Target, a YCII-related domain-containing protein from Anaerolineae (possibly one domain of it): MPAGRICWGCGSKPLLKKVSGTASNRVSGDKPVSEIKYFTYVIHPTRPAMLTEGPTPQEAEIISNHFDYLKALVDQGVGIFVGRTLTTDEHTFGITVFQADSEEAAREIMNGDPAVIAGVMRAELFPFKIVLAGKIP

Starting binder, a nanobody: EVKLVESGGGLVQPGGSLRLSCAASGSGSFMDTMGWYRQTPGKQRDLVADIASYGRTDYGDSVKGRFTISRDNTKNTVYLQMNSLKPEDTAVYYCYGLSFIEREYWGQGTQVTVSS

The two are predicted to dock like this:
């Protein structure tokens, strides 16, 4: 696989906390089945010229860390789908669909993204429903 | 029109070194990924190395530890430092570029010959 796959980050350790193991403290019995909650955050570059003229050295390092963050989410089963538009104009965006226990937890995941932290990308969080999913060919 | 222009190929003895360069020019010529493939007669082009604009690299198994890829984003130029060259490295080396919208570009190729 050539590195021609465009990657928003690479390198070392994810900063994510595990999302498993949280359960109600109630004694079991007639408890309802836990509902899986999905969210998405949408990102846009704060300097669009980064995409057409290239990143600065600082931006390149941040994008590398950003990819590692997203990869860790996907590897841990938290991230469901990560993608971006193949565009460079003002409509360009990236999207991360993921699961979290609450909106507060989802916001922590979005705000933990190195690209968001550093202001290389601006982001907005939405509660999300997966209505249909196909296979990726 | 976007063009990729290679330089630096040539003849070298086994154990020697060469440095290849490739510059992308033209409107819209920034390449999100740049790299090198090589081809010997009768074979497919094989990845030698590539490098993303943010620094991630990938290398073909046969060149790991001997070749180093680098780039200068401001010059839209990729470099391949080839050390400890072997006769098996003899090939035409093609510059490769992939834009942010995943459009592919290829150079014309430069011959590298490793011979006693």
């Amino acid at each position: 696989m050539p590195a021609g796959r465009i990657c928003w980050g690479c390198g070392s350790k994810p900063l994510l906390k595990k999302v498993s193991g949280t359960a109600s403290n109630r004694v079991s019995g007639d408890k309802p089945v836990s509902e899986i909650k999905y969210f998405t955050y949408v990102i846009h570059p704060t300097r669009p010229a980064m995409l057409t003229e290239g990143p600065t050295p600082q931006e390149a390092e941040i994008i590398s860390n950003h990819f590692d963050y997203l990869k860790a989410l996907v590897d841990q089963g938290v991230g469901i789908f990560v993608g971006r538009t193949l565009t460079t104009d003002e409509h360009t965006f990236g999207i991360t669909v993921f699961q979290a226990d609450s909106e507060e937890a989802a916001r922590e995941i979005m705000n933990g993204d190195p690209a968001v932290i550093a202001g290389v990308m601006r982001a907005e969080l939405f509660p999300f429903k997966i209505v249909l999913a196909g296979k990726i060919p | 029109e976007v063009k990729l222009v290679e330089s630096g190929g040539g003849l070298v003895q086994p154990g020697g070194s060469l440095r290849l360069s490739c510059a992308a020019s033209g409107s819209g010529s920034f390449m999100d990924t740049m790299g090198w493939y090589r081809q010997t007669p009768g074979k497919q082009r094989d990845l030698v190395a590539d490098i993303a604009s943010y620094g991630r690299t990938d290398y073909g198994d046969s060149v790991k530890g001997r070749f180093t890829i680098s780039r200068d984003n401001t010059k839209n130029t990729v470099y391949l430092q080839m050390n400890s060259l072997k006769p098996e490295d003899t090939a035409v080396y093609y510059c490769y570029g992939l834009s942010f919208i995943e459009r592919e570009y290829w150079g014309q190729g430069t011959q590298v010959t490793v011979s006693s």

Residues are numbered sequentially along each chain, so antibody numbering schemes do not apply. Every effect on binding described here was computed by scoring interfaces in predicted structures; neither the structures nor the outcomes were measured.

The modelled site on the target combined a helical surface (L51, T52, E53, A60, I63, S64, F67) with a strand residue, R84, and loops that included P2, R5, C7, W8, G54, P55 and T85 to T88. It was largely nonpolar, with a few charges.

The starting nanobody met it with three loops. In CDR1, F30 lay against T52, E53, G54 and P55. In CDR2, the D50 side chain hydrogen-bonded to the backbone of A3, S53 touched P55, Y54 covered A60, I63 and S64, and R56 reached C7 and C10. In CDR3, F100 sat against L51, R84, T87 and T88 while its backbone hydrogen-bonded to R84; I101 met L86 and T87, and E102 met L86. This was the first parent sequence.

### Variant 1: F30N/D50F

This pair of changes, one in CDR1 and one in CDR2, was predicted to be strongly deleterious. The parent's F30 contacts with T52 to P55 and the D50 hydrogen bond to A3 were not reliably replaced, as the model settled on no dependable placement. Small, polar N probably could not cover the surface F30 had covered, but the pair does not show how much harm came from D50F. The parent sequence was unchanged.

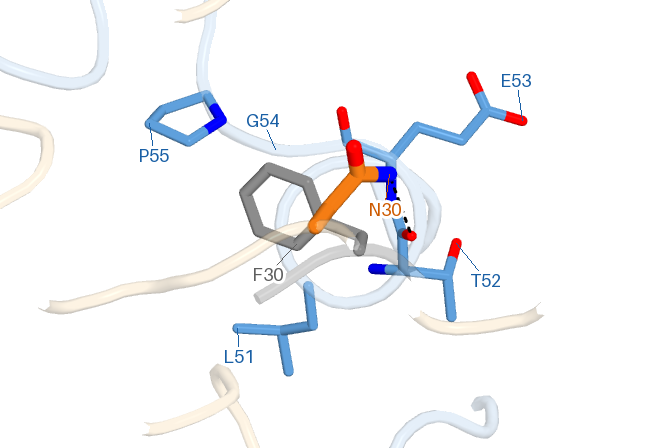
F30N, with the old side chain in gray, the new one in orange and target residues L51, T52, E53, G54 and P55 in blue. Only one of the repeated predictions is pictured each time, with dashes for its possible hydrogen bonds; the text goes by what most predictions agree on, which may be fewer bonds.

### Variant 2: F100Y

Changing F100 in CDR3 to Y was predicted to be beneficial. Y100 kept the contacts with L51, R84, T87 and T88, kept the backbone hydrogen bond to R84, and added contact with W8. A plausible reason is that Y retains the aromatic ring while its hydroxyl tolerates the mixed polar and nonpolar surroundings. F100Y was carried into the new parent sequence.

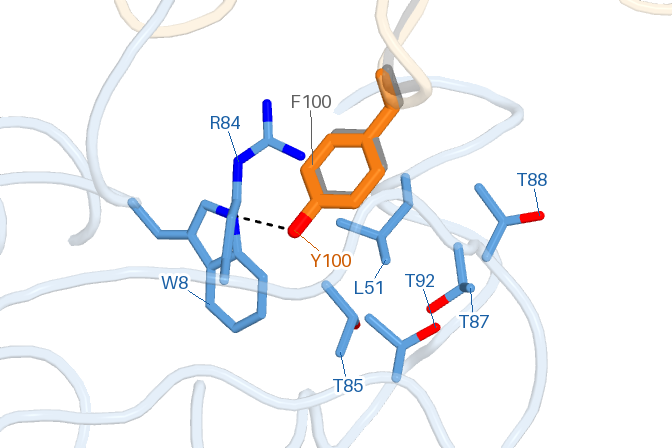
F100Y beside target residues W8, L51, R84, T87 and T88.

### Variant 3: Y54L/I101Y

With Y54 in CDR2 changed to L and I101 in CDR3 changed to Y, the variant was a far poorer predicted binder. In the parent, Y54 lay over A60, I63 and S64, and I101 against L86 and T87; neither replacement was placed reliably. Losing the aromatic ring at 54 may have mattered, though this pair cannot separate the two effects. The parent sequence stayed the same.

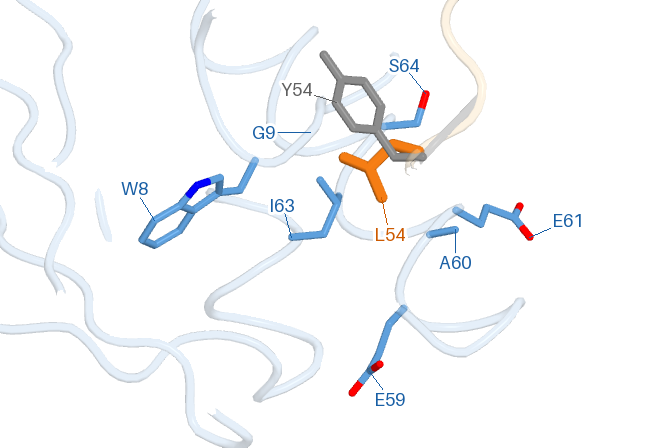
Y54L, laid onto the earlier design's pose, near target residues A60, I63 and S64.

### Variant 4: F30S

F30S, a single change in CDR1, was predicted to be strongly deleterious. F30 had rested on T52, E53, G54 and P55, and the model gave no trustworthy position for S30. The likely cause is size: S is too small to fill the space of an aromatic ring. The parent sequence kept F30.

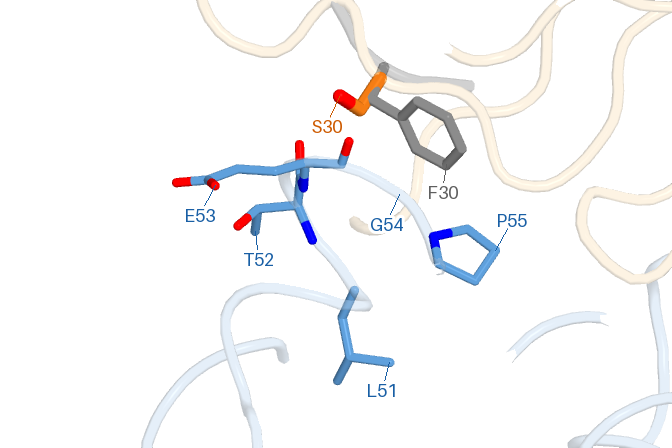
F30S, laid onto the earlier design's pose, with target residues T52, E53, G54 and P55.

### Variant 5: F30Y

Changing F30 to Y gave a poorer predicted binder. Y30 still touched T52, E53, G54 and P55, but the binder shifted, and D32 of the binder gained a salt bridge with R84 of the target. That extra bridge did not rescue the variant. The added hydroxyl may suit this spot less well than plain F, although the listed contacts do not explain the loss. The parent sequence was retained.

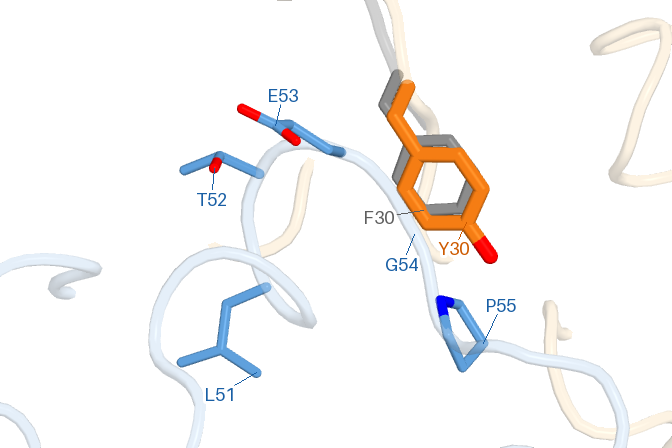
F30Y against target residues T52, E53, G54 and P55.

### Variant 6: S53T

In CDR2, S53T was predicted to be strongly deleterious. T53 still met P55, as S53 had, yet the binder moved and its neighbor Y54 lost contact with A60. The extra methyl group of T may have been enough to disturb the fit. S53 remained in the parent sequence.

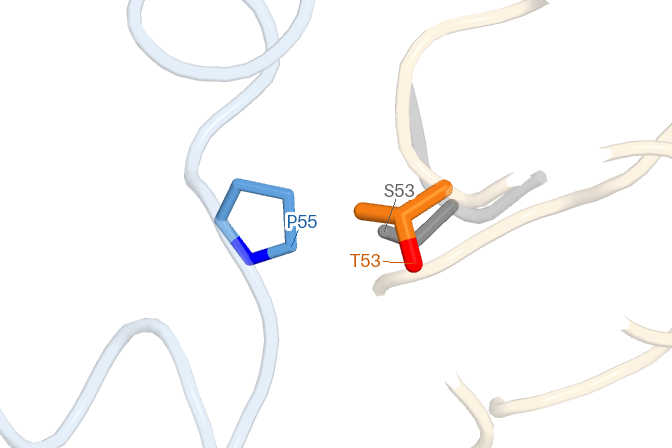
S53T beside target residue P55.

### Variant 7: Y100R

Y100R, in CDR3, made a poorer predicted binder. R100 kept L51, R84, T88 and the backbone hydrogen bond to R84, but lost W8 and T87. It also brought a positive charge close to that of R84, and this repulsion probably contributed. A new salt bridge between D32 and R84 did not make up the difference. Y100 stayed in the parent sequence.

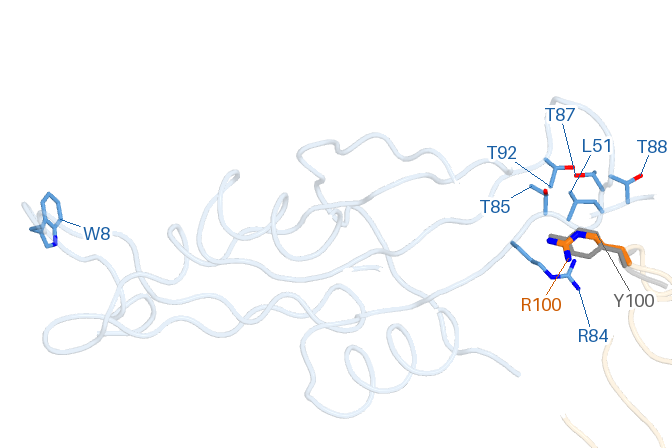
Y100R near target residues W8, L51, R84, T87 and T88.

### Variant 8: D50R

The CDR2 change D50R was predicted to be about neutral. D50 no longer had a lasting target contact in this parent, and R50 made none either, although the binder's placement shifted. With no steady contact to lose, even a reversal of charge had little predicted effect. The parent sequence was not replaced.

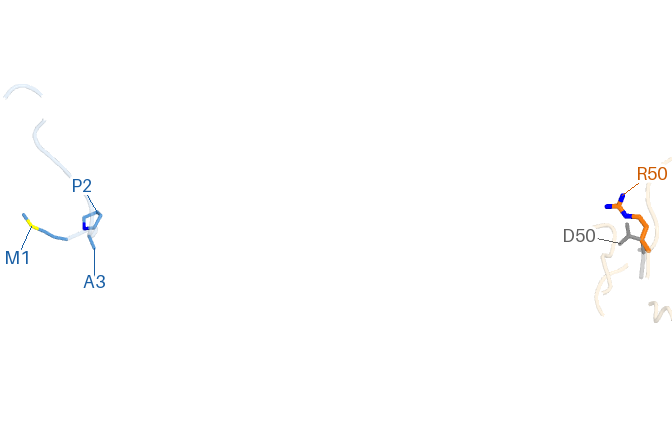
D50R near target residues M1, P2 and A3.

### Variant 9: D32E

Lengthening D32 in CDR1 to E was likewise predicted to be near neutral. D32 had only a marginal contact with R84, and E32 had no steady one; the binder shifted slightly in its placement. The charge was unchanged and little contact was at stake, which fits the small effect. The parent sequence kept D32.

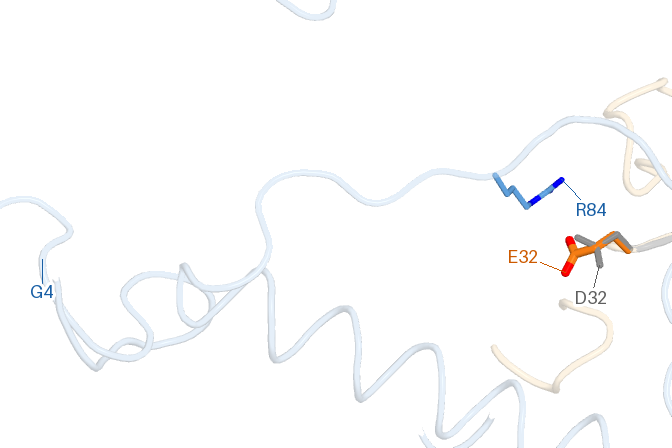
D32E near target residues G4 and R84.

### Variant 10: Y100E

Y100E was predicted to be strongly deleterious. Y100 had covered W8, L51, R84, T87 and T88, whereas E100 could not be placed dependably. Its negative charge might have been expected to favor R84, but that apparently did not compensate for losing an aromatic ring among nonpolar neighbors. The parent sequence still carried Y100.

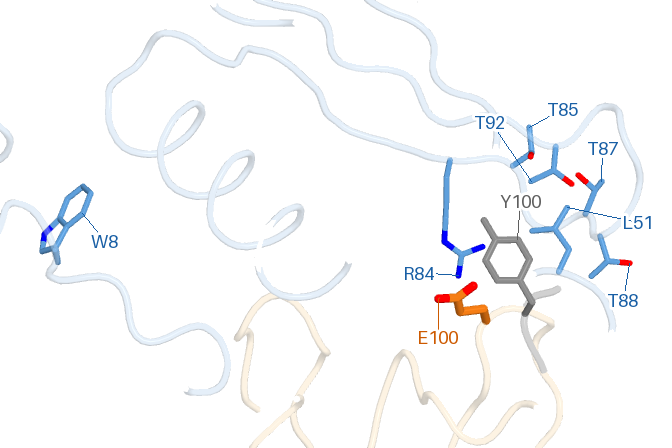
Y100E near target residues W8, L51, R84, T87 and T88.

### Variant 11: D50T/Y54F

This pair of CDR2 changes was predicted to be beneficial. T50 only grazed I6, where D50 had held no steady contact. F54 kept A60, I63 and S64 and added F67, while D32 formed a salt bridge with R84 as the binder shifted. Removing a hydroxyl at 54 plausibly suits this mostly nonpolar patch, but the pair does not reveal which change brought the gain. Both entered the new parent sequence.

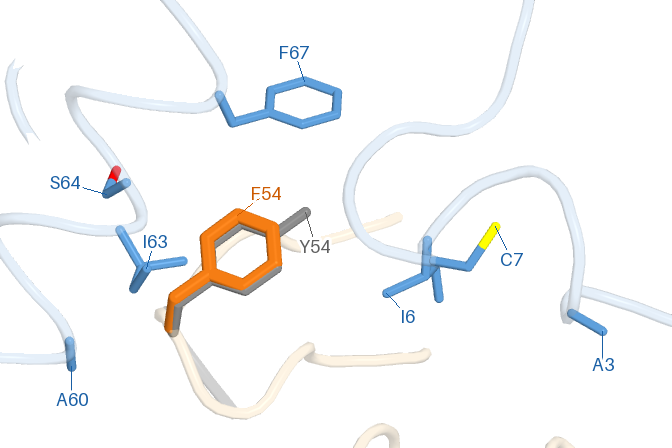
Y54F against target residues A60, I63, S64 and F67.

### Variant 12: Y100F

Returning position 100 to F, now alongside T50 and F54, gave a far poorer predicted binder. F100 had the same listed partners as Y100 in this parent (L51, R84, T87 and T88) and the same backbone hydrogen bond to R84, though the binder shifted. The contacts therefore do not explain the loss; the missing hydroxyl is a possible cause. Y100 was kept in the parent sequence.

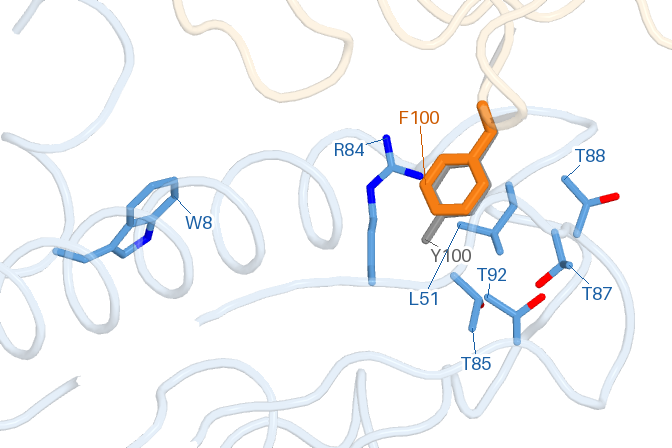
Y100F near target residues L51, R84, T87 and T88.

### Variant 13: Y96D/Y100W

Two CDR3 changes, Y96D and Y100W, together gave a poorer predicted binder. Neither Y96 nor D96 held a steady target contact. W100 regained W8 and hydrogen-bonded to the backbone of T87, but no longer lay against the T87 side chain, and the binder moved. W may be too bulky here, but Y96D could also have contributed. The parent sequence was unaltered.

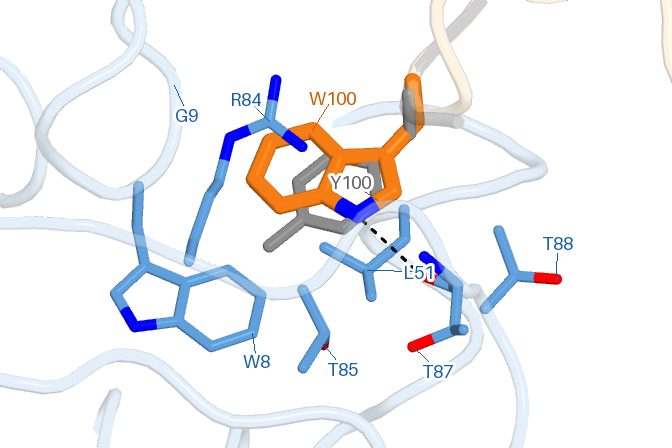
Y100W near target residues W8, L51, R84, T87 and T88.

### Variant 14: Y100L

Y100L was predicted to be strongly deleterious. L100 held L51, T88 and the backbone hydrogen bond to R84, but its side chain lost R84 and T87. Elsewhere, F30 lost T52 and F54 lost F67 as the binder shifted. A nonpolar side chain without a ring was probably a poor substitute. The parent sequence held.

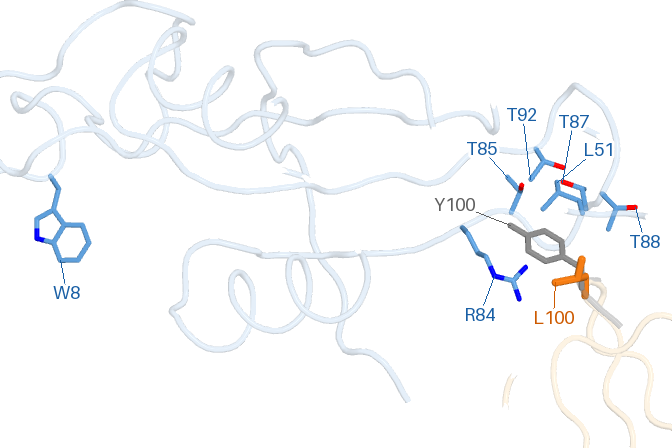
Y100L near target residues L51, R84, T87 and T88.

### Variant 15: I101W

Replacing I101 in CDR3 with W made a far poorer predicted binder. I101 had nestled against L86 and T87; W101 had no reliable placement. The much larger side chain probably did not fit the space that I had occupied. I101 remained in the parent sequence.

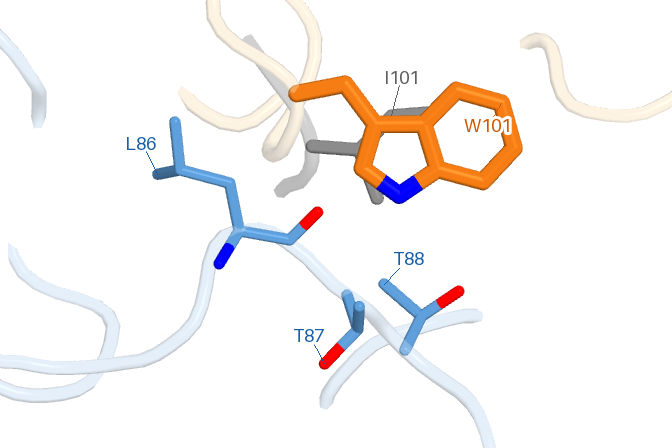
I101W near target residues L86, T87 and T88.

### Variant 16: F54L

In CDR2, F54L was predicted to be strongly deleterious. F54 had covered A60, I63, S64 and F67, and the model could not place L54 with any assurance. Since L is also nonpolar, the loss of the aromatic ring is the likelier problem. The parent sequence retained F54.

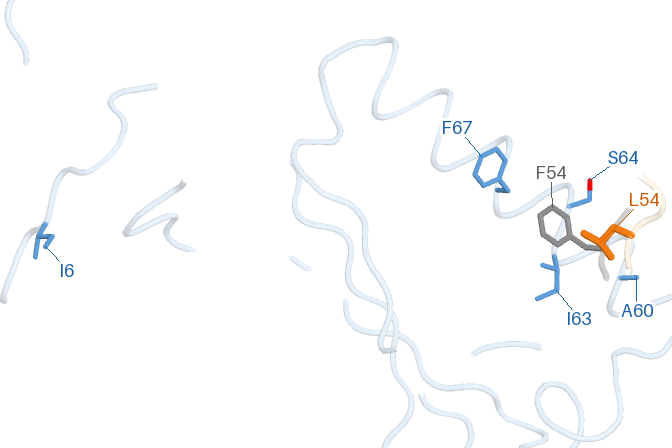
F54L near target residues A60, I63, S64 and F67.

### Variant 17: F54W

F54W was predicted to be beneficial. W54 touched the same four residues as F54: A60, I63, S64 and F67. The gain came even though F30 lost P55 and D32 lost its salt bridge with R84. A larger aromatic surface over this patch is a reasonable explanation. F54W joined the parent sequence.

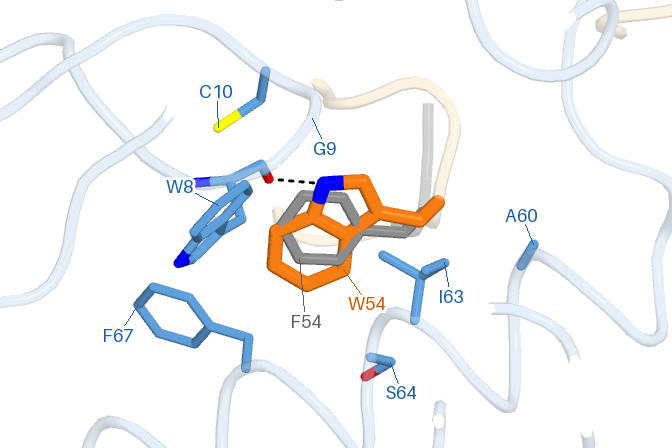
F54W against target residues A60, I63, S64 and F67.

### The resulting design

Best predicted binder: EVKLVESGGGLVQPGGSLRLSCAASGSGSFMDTMGWYRQTPGKQRDLVATIASWGRTDYGDSVKGRFTISRDNTKNTVYLQMNSLKPEDTAVYYCYGLSYIEREYWGQGTQVTVSS

It differs from the starting nanobody by D50T, Y54W and F100Y, and is a far better predicted binder. E102, never changed, is now modelled in a salt bridge with R5 while still touching L86.

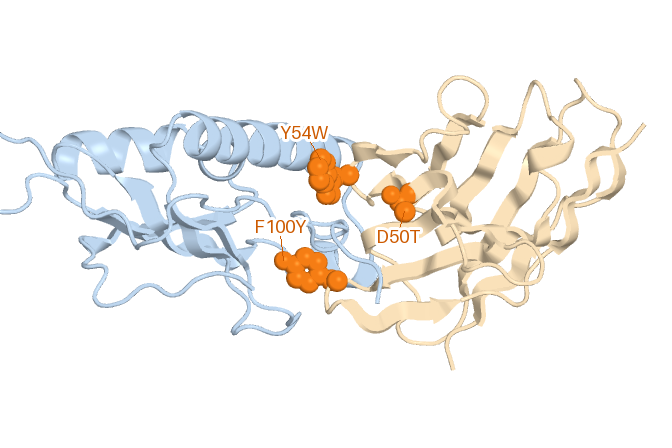
The whole complex, with the target in pale blue, the binder in pale orange and the side chains that differ from the start as orange spheres.

### What this target wants from a binder

The predictions favor a broad aromatic side chain at 54, over A60, I63, S64 and F67. W did better than F, and L failed both alone and in a pair. The step from Y to F was beneficial only together with D50T, so its own share is unknown.

Position 100 favors Y, beside L51, R84, T87 and T88. F was poorer in two different parents, and R, E and L also lost ground; W did too, though only alongside Y96D. An aromatic ring with a hydroxyl looks best, even if the contacts do not fully show why.

At 30, F is favored against T52, E53 and G54: Y was poorer, S much poorer, and N failed within a pair. S53, against P55, did not tolerate even the slight enlargement to T. At 101, I suits L86 and T87; W was strongly unfavorable, and Y failed only in combination.

Position 50 looks more permissive, since R was neutral, though F there was tried only with F30N. The D32 salt bridge with R84 appears dispensable: it formed in poorer variants and vanished in the best one. The predictions therefore favor well-fitted aromatic contacts over extra charge pairing, and advise against small, polar replacements at 30, charges at 100 and added bulk at 53 or 101.